Engineer: The target is ketopantoate hydroxymethyltransferase from Paenibacillaceae: MIPALFMNDVATYINNRIARVSLNSGALLLTDFTVKQANGGVVELRYYIPAGRVRTVSKIELQDSSGAVLSSNAVDIPVLSDTLMVQSITLQEV

The starting minibinder is: SGPIIRIKVIQTQEWINLDEKKKKKKKKKKKQKKKKEVVVPVPAGGDGDDIAAAAAAVVAALLQNQ

Predicted complex (target, then binder):
Amino acid sequence: MIPALFMNDVATYINNRIARVSLNSGALLLTDFTVKQANGGVVELRYYIPAGRVRTVSKIELQDSSGAVLSSNAVDIPVLSDTLMVQSITLQEV
Amino acid sequence: SGPIIRIKVIQTQEWINLDEKKKKKKKKKKKQKKKKEVVVPVPAGGDGDDIAAAAAAVVAALLQNQ
Repeated sequence: MIPALFMNDVATYINNRIARVSLNSGALLLTDFTVKQANGGVVELRYYIPAGRVRTVSKIELQDSSGAVLSSNAVDIPVLSDTLMVQSITLQEV
Repeated sequence: SGPIIRIKVIQTQEWINLDEKKKKKKKKKKKQKKKKEVVVPVPAGGDGDDIAAAAAAVVAALLQNQ
């Protein structure tokens, strides 16, 4: 297996597991991604946080369809208006 | 077991508040970029078990606080 192809396969596997975003430990669940793709070992996610749902995002989790947490990040994001989120997960052979 | 490789896992997140009063015109406010970076060893034999194992290792790395 060429390592680049393996990285793409691993990224694709992870992208296929991602089903939703959980903000603030479930206070807001988002399932509508404007971009959700895996290419070249990179998972790319884009989605909107509508204004008026949460004032501040303190935690972002990526979850699978069963609610299992795939990543968890402590953040401090003021939701002053509709907000575009852009996330990536990049896998590189060292 | 097949070969073991080391994978650098980089997670980034960026956000842009959009001006509500200019719904048809995006006002770009590029804000904080947060980055998480960790290196994990994974089996890289290329079959389905190795892909699943590598993905699990990546997920475990993404769940660690830095």

Analyst: All structures and outcomes here come from comparing predictions, not from measurements.

Engineer: What does the binder do with leucine in place of Pro43 and phenylalanine in place of Leu62?

Analyst: It ranks far lower, so the start remains the reference. Helix residue Leu62 lies against target Ser71 and Ile89, while Pro43 grazes target Phe6. The variant cannot be placed reliably, leaving the cause unclear.

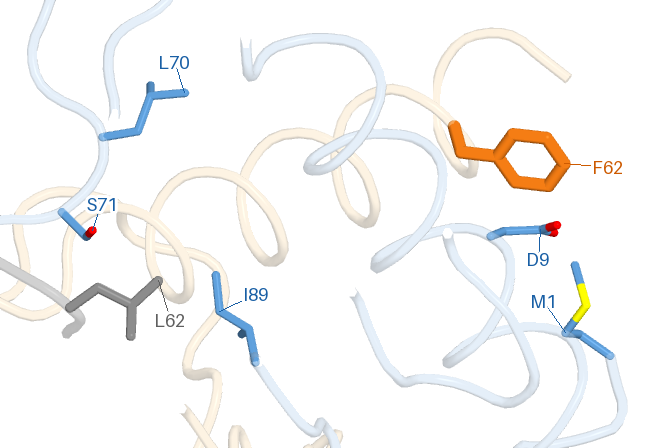
Phenylalanine (orange) in place of Leu62 (gray), overlaid on the earlier pose near target Ser71 and Ile89 (blue). Throughout, dashed lines are the polar contacts of just the one model drawn; the text goes by what most predictions agree on, which may be fewer bonds.

Engineer: And aspartate in place of Glu14, with arginine in place of Lys34?

Analyst: The ranking hardly moves, and neither is kept. Position 14 still pairs with target Val86 through its backbone, which may explain the tolerance. Arginine trades a hydrogen bond to target Ala74 for contact with Val75.

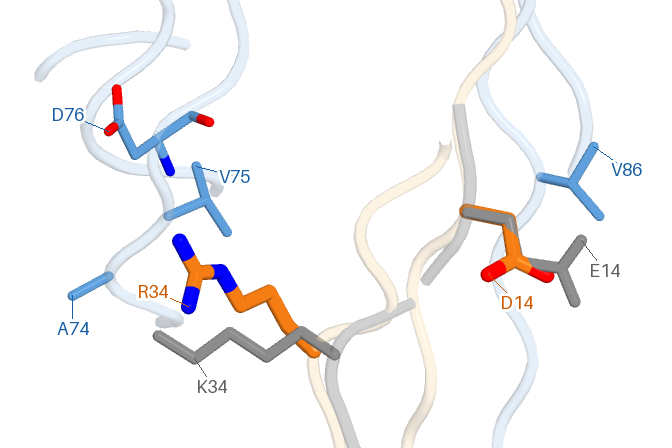
Aspartate at 14 and arginine at 34, with target Ala74, Val75 and Val86.

Engineer: Leucine in place of Thr12, tyrosine in place of Glu14 and tryptophan in place of Pro43?

Analyst: The calculation strongly disfavors them. Leucine lacks the hydroxyl that bonds to target Ser88, but without a dependable structure, that explanation is tentative.

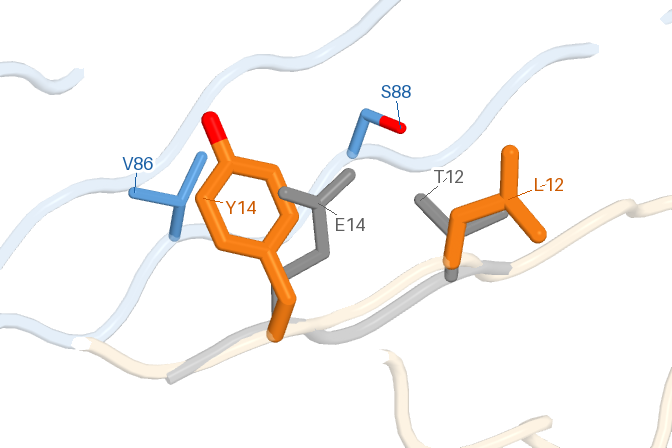
Leucine at 12 and tyrosine at 14, with target Val86 and Ser88.

Engineer: What about arginine in place of Gln11, serine in place of Gly46 and lysine in place of Leu63?

Analyst: Computed binding drops sharply. On the first strand, arginine keeps hydrogen bonds to target Ser71 and Asn73 but loses Ile89. Lysine loses target Ser71, and the loop serine finds no lasting partner. Reduced packing may be responsible.

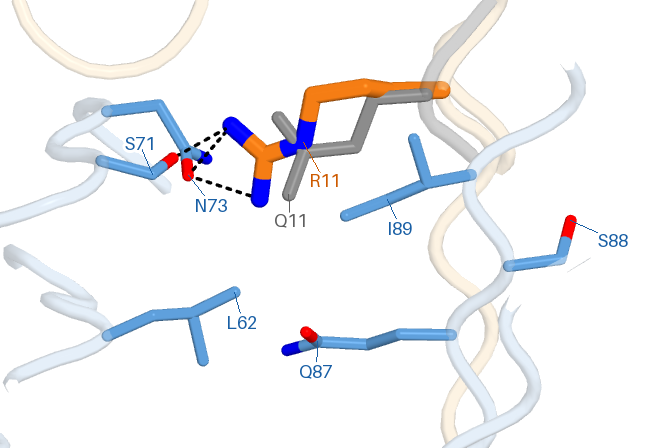
Arginine at 11, with target Ser71, Asn73 and Ile89.

Engineer: Tyrosine in place of Gln13, serine in place of Glu14 and methionine in place of Ile51?

Analyst: That ranks worse. Tyrosine adds contacts with target Ile60, Val75 and Met85, and switches its hydrogen bond from Gln87 to Asn73. Binder Gln11 loses its own bond to that asparagine, suggesting competition. Serine and methionine keep the old partners.

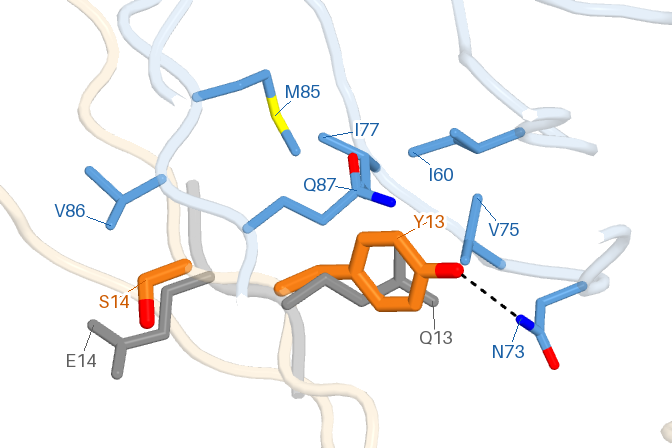
Tyrosine at 13 and serine at 14, with target Asn73, Val86 and Gln87.

Engineer: Threonine in place of Val9, with leucine in place of both Ala44 and Ala52?

Analyst: This underperforms badly in silico, and no trustworthy pose emerges. Threonine would bring polarity to target Leu91, and the leucines might crowd target Phe6 and Tyr13.

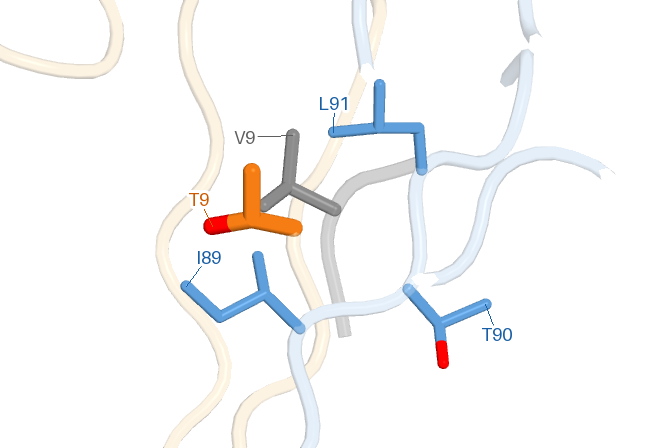
Threonine at 9, near target Leu91.

Engineer: How about aspartate in place of Glu14, valine in place of Ala52 and lysine in place of Ala55?

Analyst: It ranks lower. On the helix, position 52 loses target Tyr13, and position 55 loses target Ile14. Aspartate keeps its backbone pairing and seemed tolerated earlier, so the helix mutations are likelier causes. Charged lysine may suit this hydrophobic patch poorly.

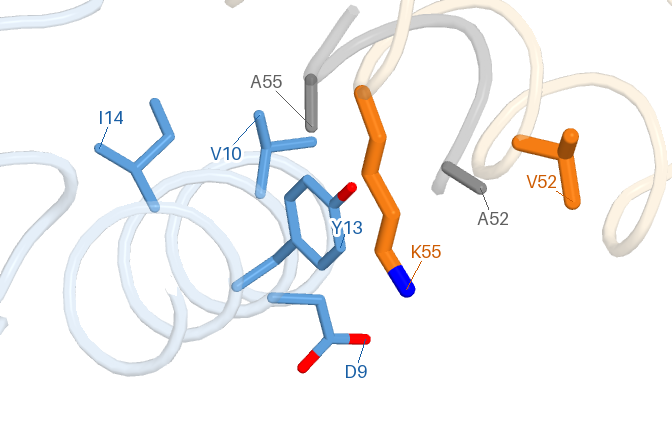
Lysine at 55 and valine at 52, near target Tyr13 and Ile14.

Engineer: Glutamate in place of Gln11, valine in place of Ile16 and isoleucine in place of Val58?

Analyst: This variant ranks higher and becomes the reference. Their target partners are unchanged: Ser71, Asn73 and Ile89 for glutamate, the Leu84 backbone for valine, and Ile14 and Leu91 for isoleucine. A carboxylate may accept stronger hydrogen bonds, or isoleucine may fill more space, but the contacts don't settle it.

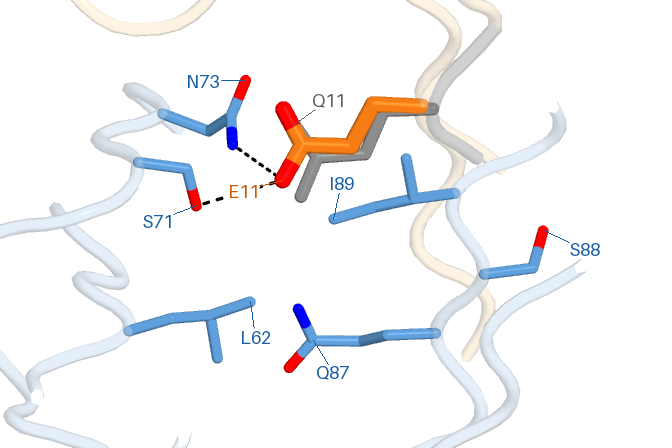
Glutamate at 11, with target Ser71, Asn73 and Ile89.

Engineer: Phenylalanine in place of Glu11, proline in place of Leu18 and leucine in place of Ala54?

Analyst: That ranks far worse. Phenylalanine touches target Ile89 but cannot hydrogen-bond to Ser71 or Asn73. Proline, lacking an amide hydrogen, loses the loop's backbone bonds to target Ser81 and Asp82, plus contact with Tyr48. Either loss could matter. Leucine retains target Phe6 and Val10.

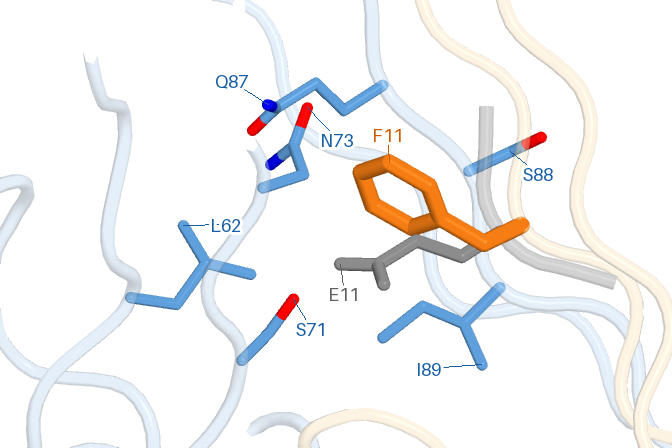
Phenylalanine at 11, with target Asn73, Gln87 and Ile89.

Engineer: What does glutamate do in place of both Val16 and Ala52?

Analyst: Computed binding stays about level, and the reference stands. Position 16 keeps its backbone bond to target Leu84. Binder Glu52 adds a hydrogen bond to target Tyr13, with no evident net benefit.

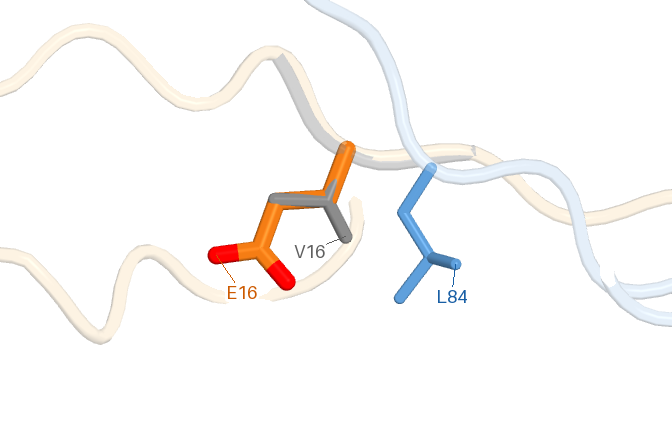
Glutamate at 16, beside target Leu84.

Engineer: Isoleucine in place of Glu11, alanine in place of Val39 and methionine in place of Leu63?

Analyst: They are heavily disfavored by the calculation. Nonpolar isoleucine forfeits the bonds to target Ser71 and Asn73, alanine on the second strand no longer reaches target Val94, and methionine loses target Ser71. All could contribute.

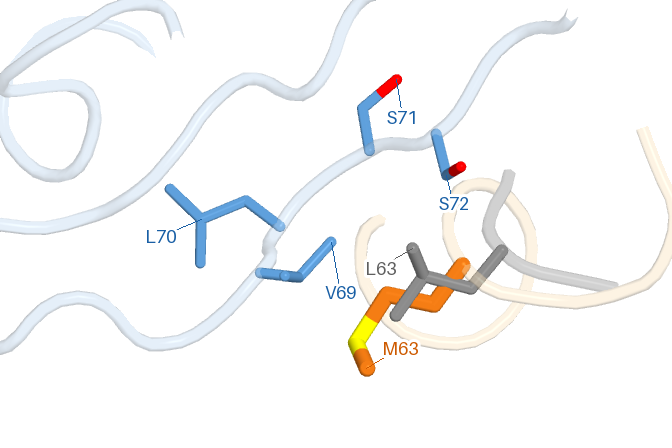
Methionine at 63, with target Val69, Leu70 and Ser71.

Engineer: And methionine in place of Trp15, arginine in place of Leu18 and leucine in place of Ile58?

Analyst: The variant ranks much lower, and its placement is too uncertain to interpret. In the reference, the tryptophan covers target Ile77, Thr83 and Met85, the leucine meets target Tyr48, and the isoleucine bridges target Ile14 and Leu91. Disturbed hydrophobic packing is plausible.

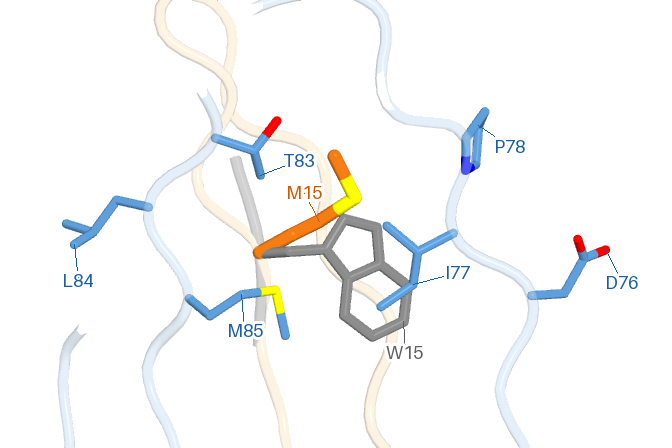
Methionine at 15, near target Ile77, Thr83 and Met85.

Engineer: Valine in place of Glu11 and alanine in place of Ile58?

Analyst: Computed binding goes down steeply. Valine cannot bond to target Ser71 and Asn73, and alanine falls short of target Ile14 and Leu91. Polar and hydrophobic contacts vanish together, so their effects cannot be separated.

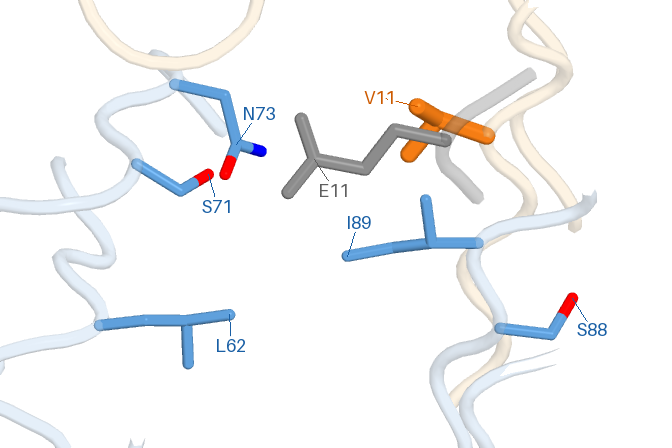
Valine at 11, near target Ser71, Asn73 and Ser88.

Engineer: Lysine in place of Gln32 and leucine in place of Val59?

Analyst: This pair outperforms in silico and joins the reference. Position 32 has no stable target contact before or after. Leucine still meets target Leu70, perhaps more snugly given its longer reach, while binder Leu62 shifts from target Ser71 to Ile89. Neither mutation can be credited alone.

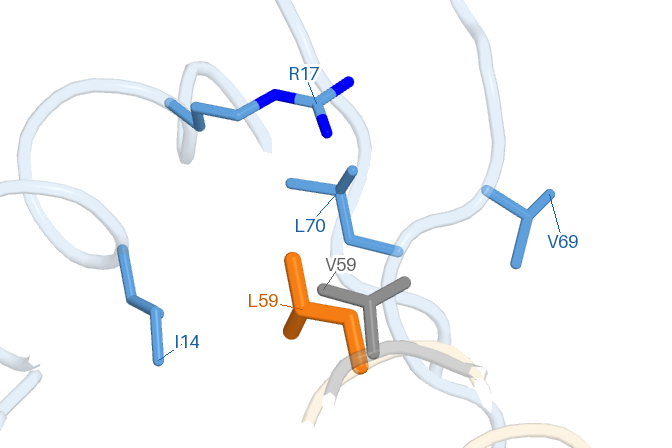
Leucine at 59, with target Ile14 and Leu70.

Engineer: Tryptophan in place of both Ala44 and Ile51, with tyrosine in place of Gln66?

Analyst: That ranks much worse. Binder Trp44 gains target Pro3 alongside Phe6, but position 51 loses target Val10, and position 66 loses target Ser72. The large rings may fit poorly against the target helix.

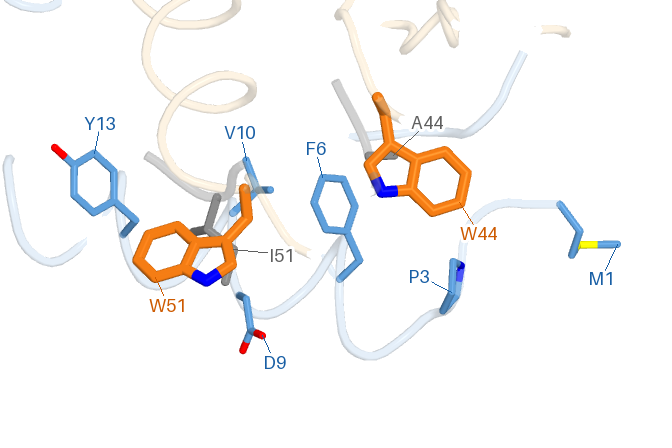
Tryptophans at 44 and 51, with target Pro3, Phe6 and Tyr13.

Engineer: Tyrosine in place of Glu11 and histidine in place of Asp19?

Analyst: The calculation disfavors them. Tyrosine bonds to target Asn73 and Gln87 but gives up Ser71 and Ile89, apparently a poor exchange. Histidine only brushes target Ser81, where aspartate rested against it.

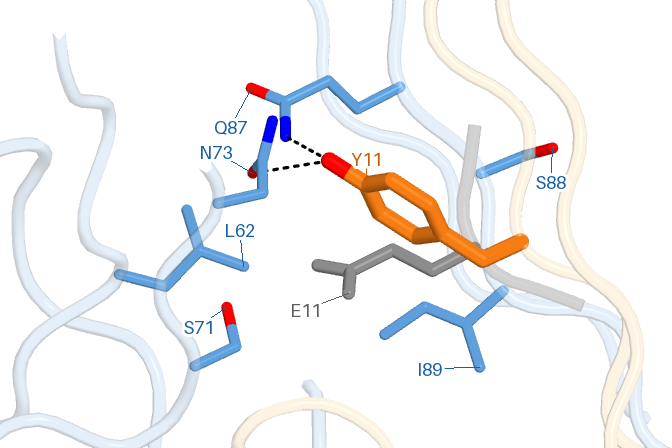
Tyrosine at 11, with target Ser71, Asn73 and Gln87.

Engineer: Which design ranks best overall?

Analyst: The one carrying Glu11, Val16, Lys32, Ile58 and Leu59, which outranks the start and has a confidently predicted interface: SGPIIRIKVIETQEWVNLDEKKKKKKKKKKKKKKKKEVVVPVPAGGDGDDIAAAAAAILAALLQNQ

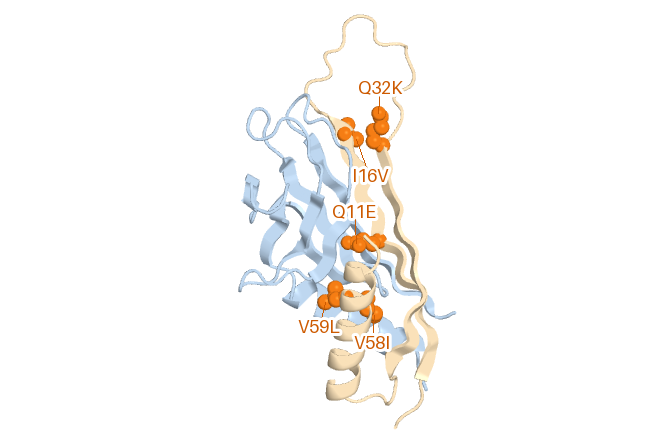
The final complex, with the target pale blue, the binder pale orange and mutated side chains as orange spheres.

Engineer: What does this target want from a binder?

Analyst: The predictions favor a strand pairing along target Leu84 to Val94, with some side-chain freedom at binder positions 14 and 16. At 11 they favor glutamate or glutamine, the only residues tried that both bond to target Ser71 and Asn73 and contact Ile89.

They also favor hydrophobic binder residues: Trp15 and Leu18 around the strand's end, and Ile51, Ile58, Leu59, Leu62 and Leu63 on the helix, with small alanines at 44, 54 and 55. They argue against proline at 18, lysine at 55, shrinking 58 and bulky rings at 44 and 51. Since the mutations always come in groups, each preference remains an inference.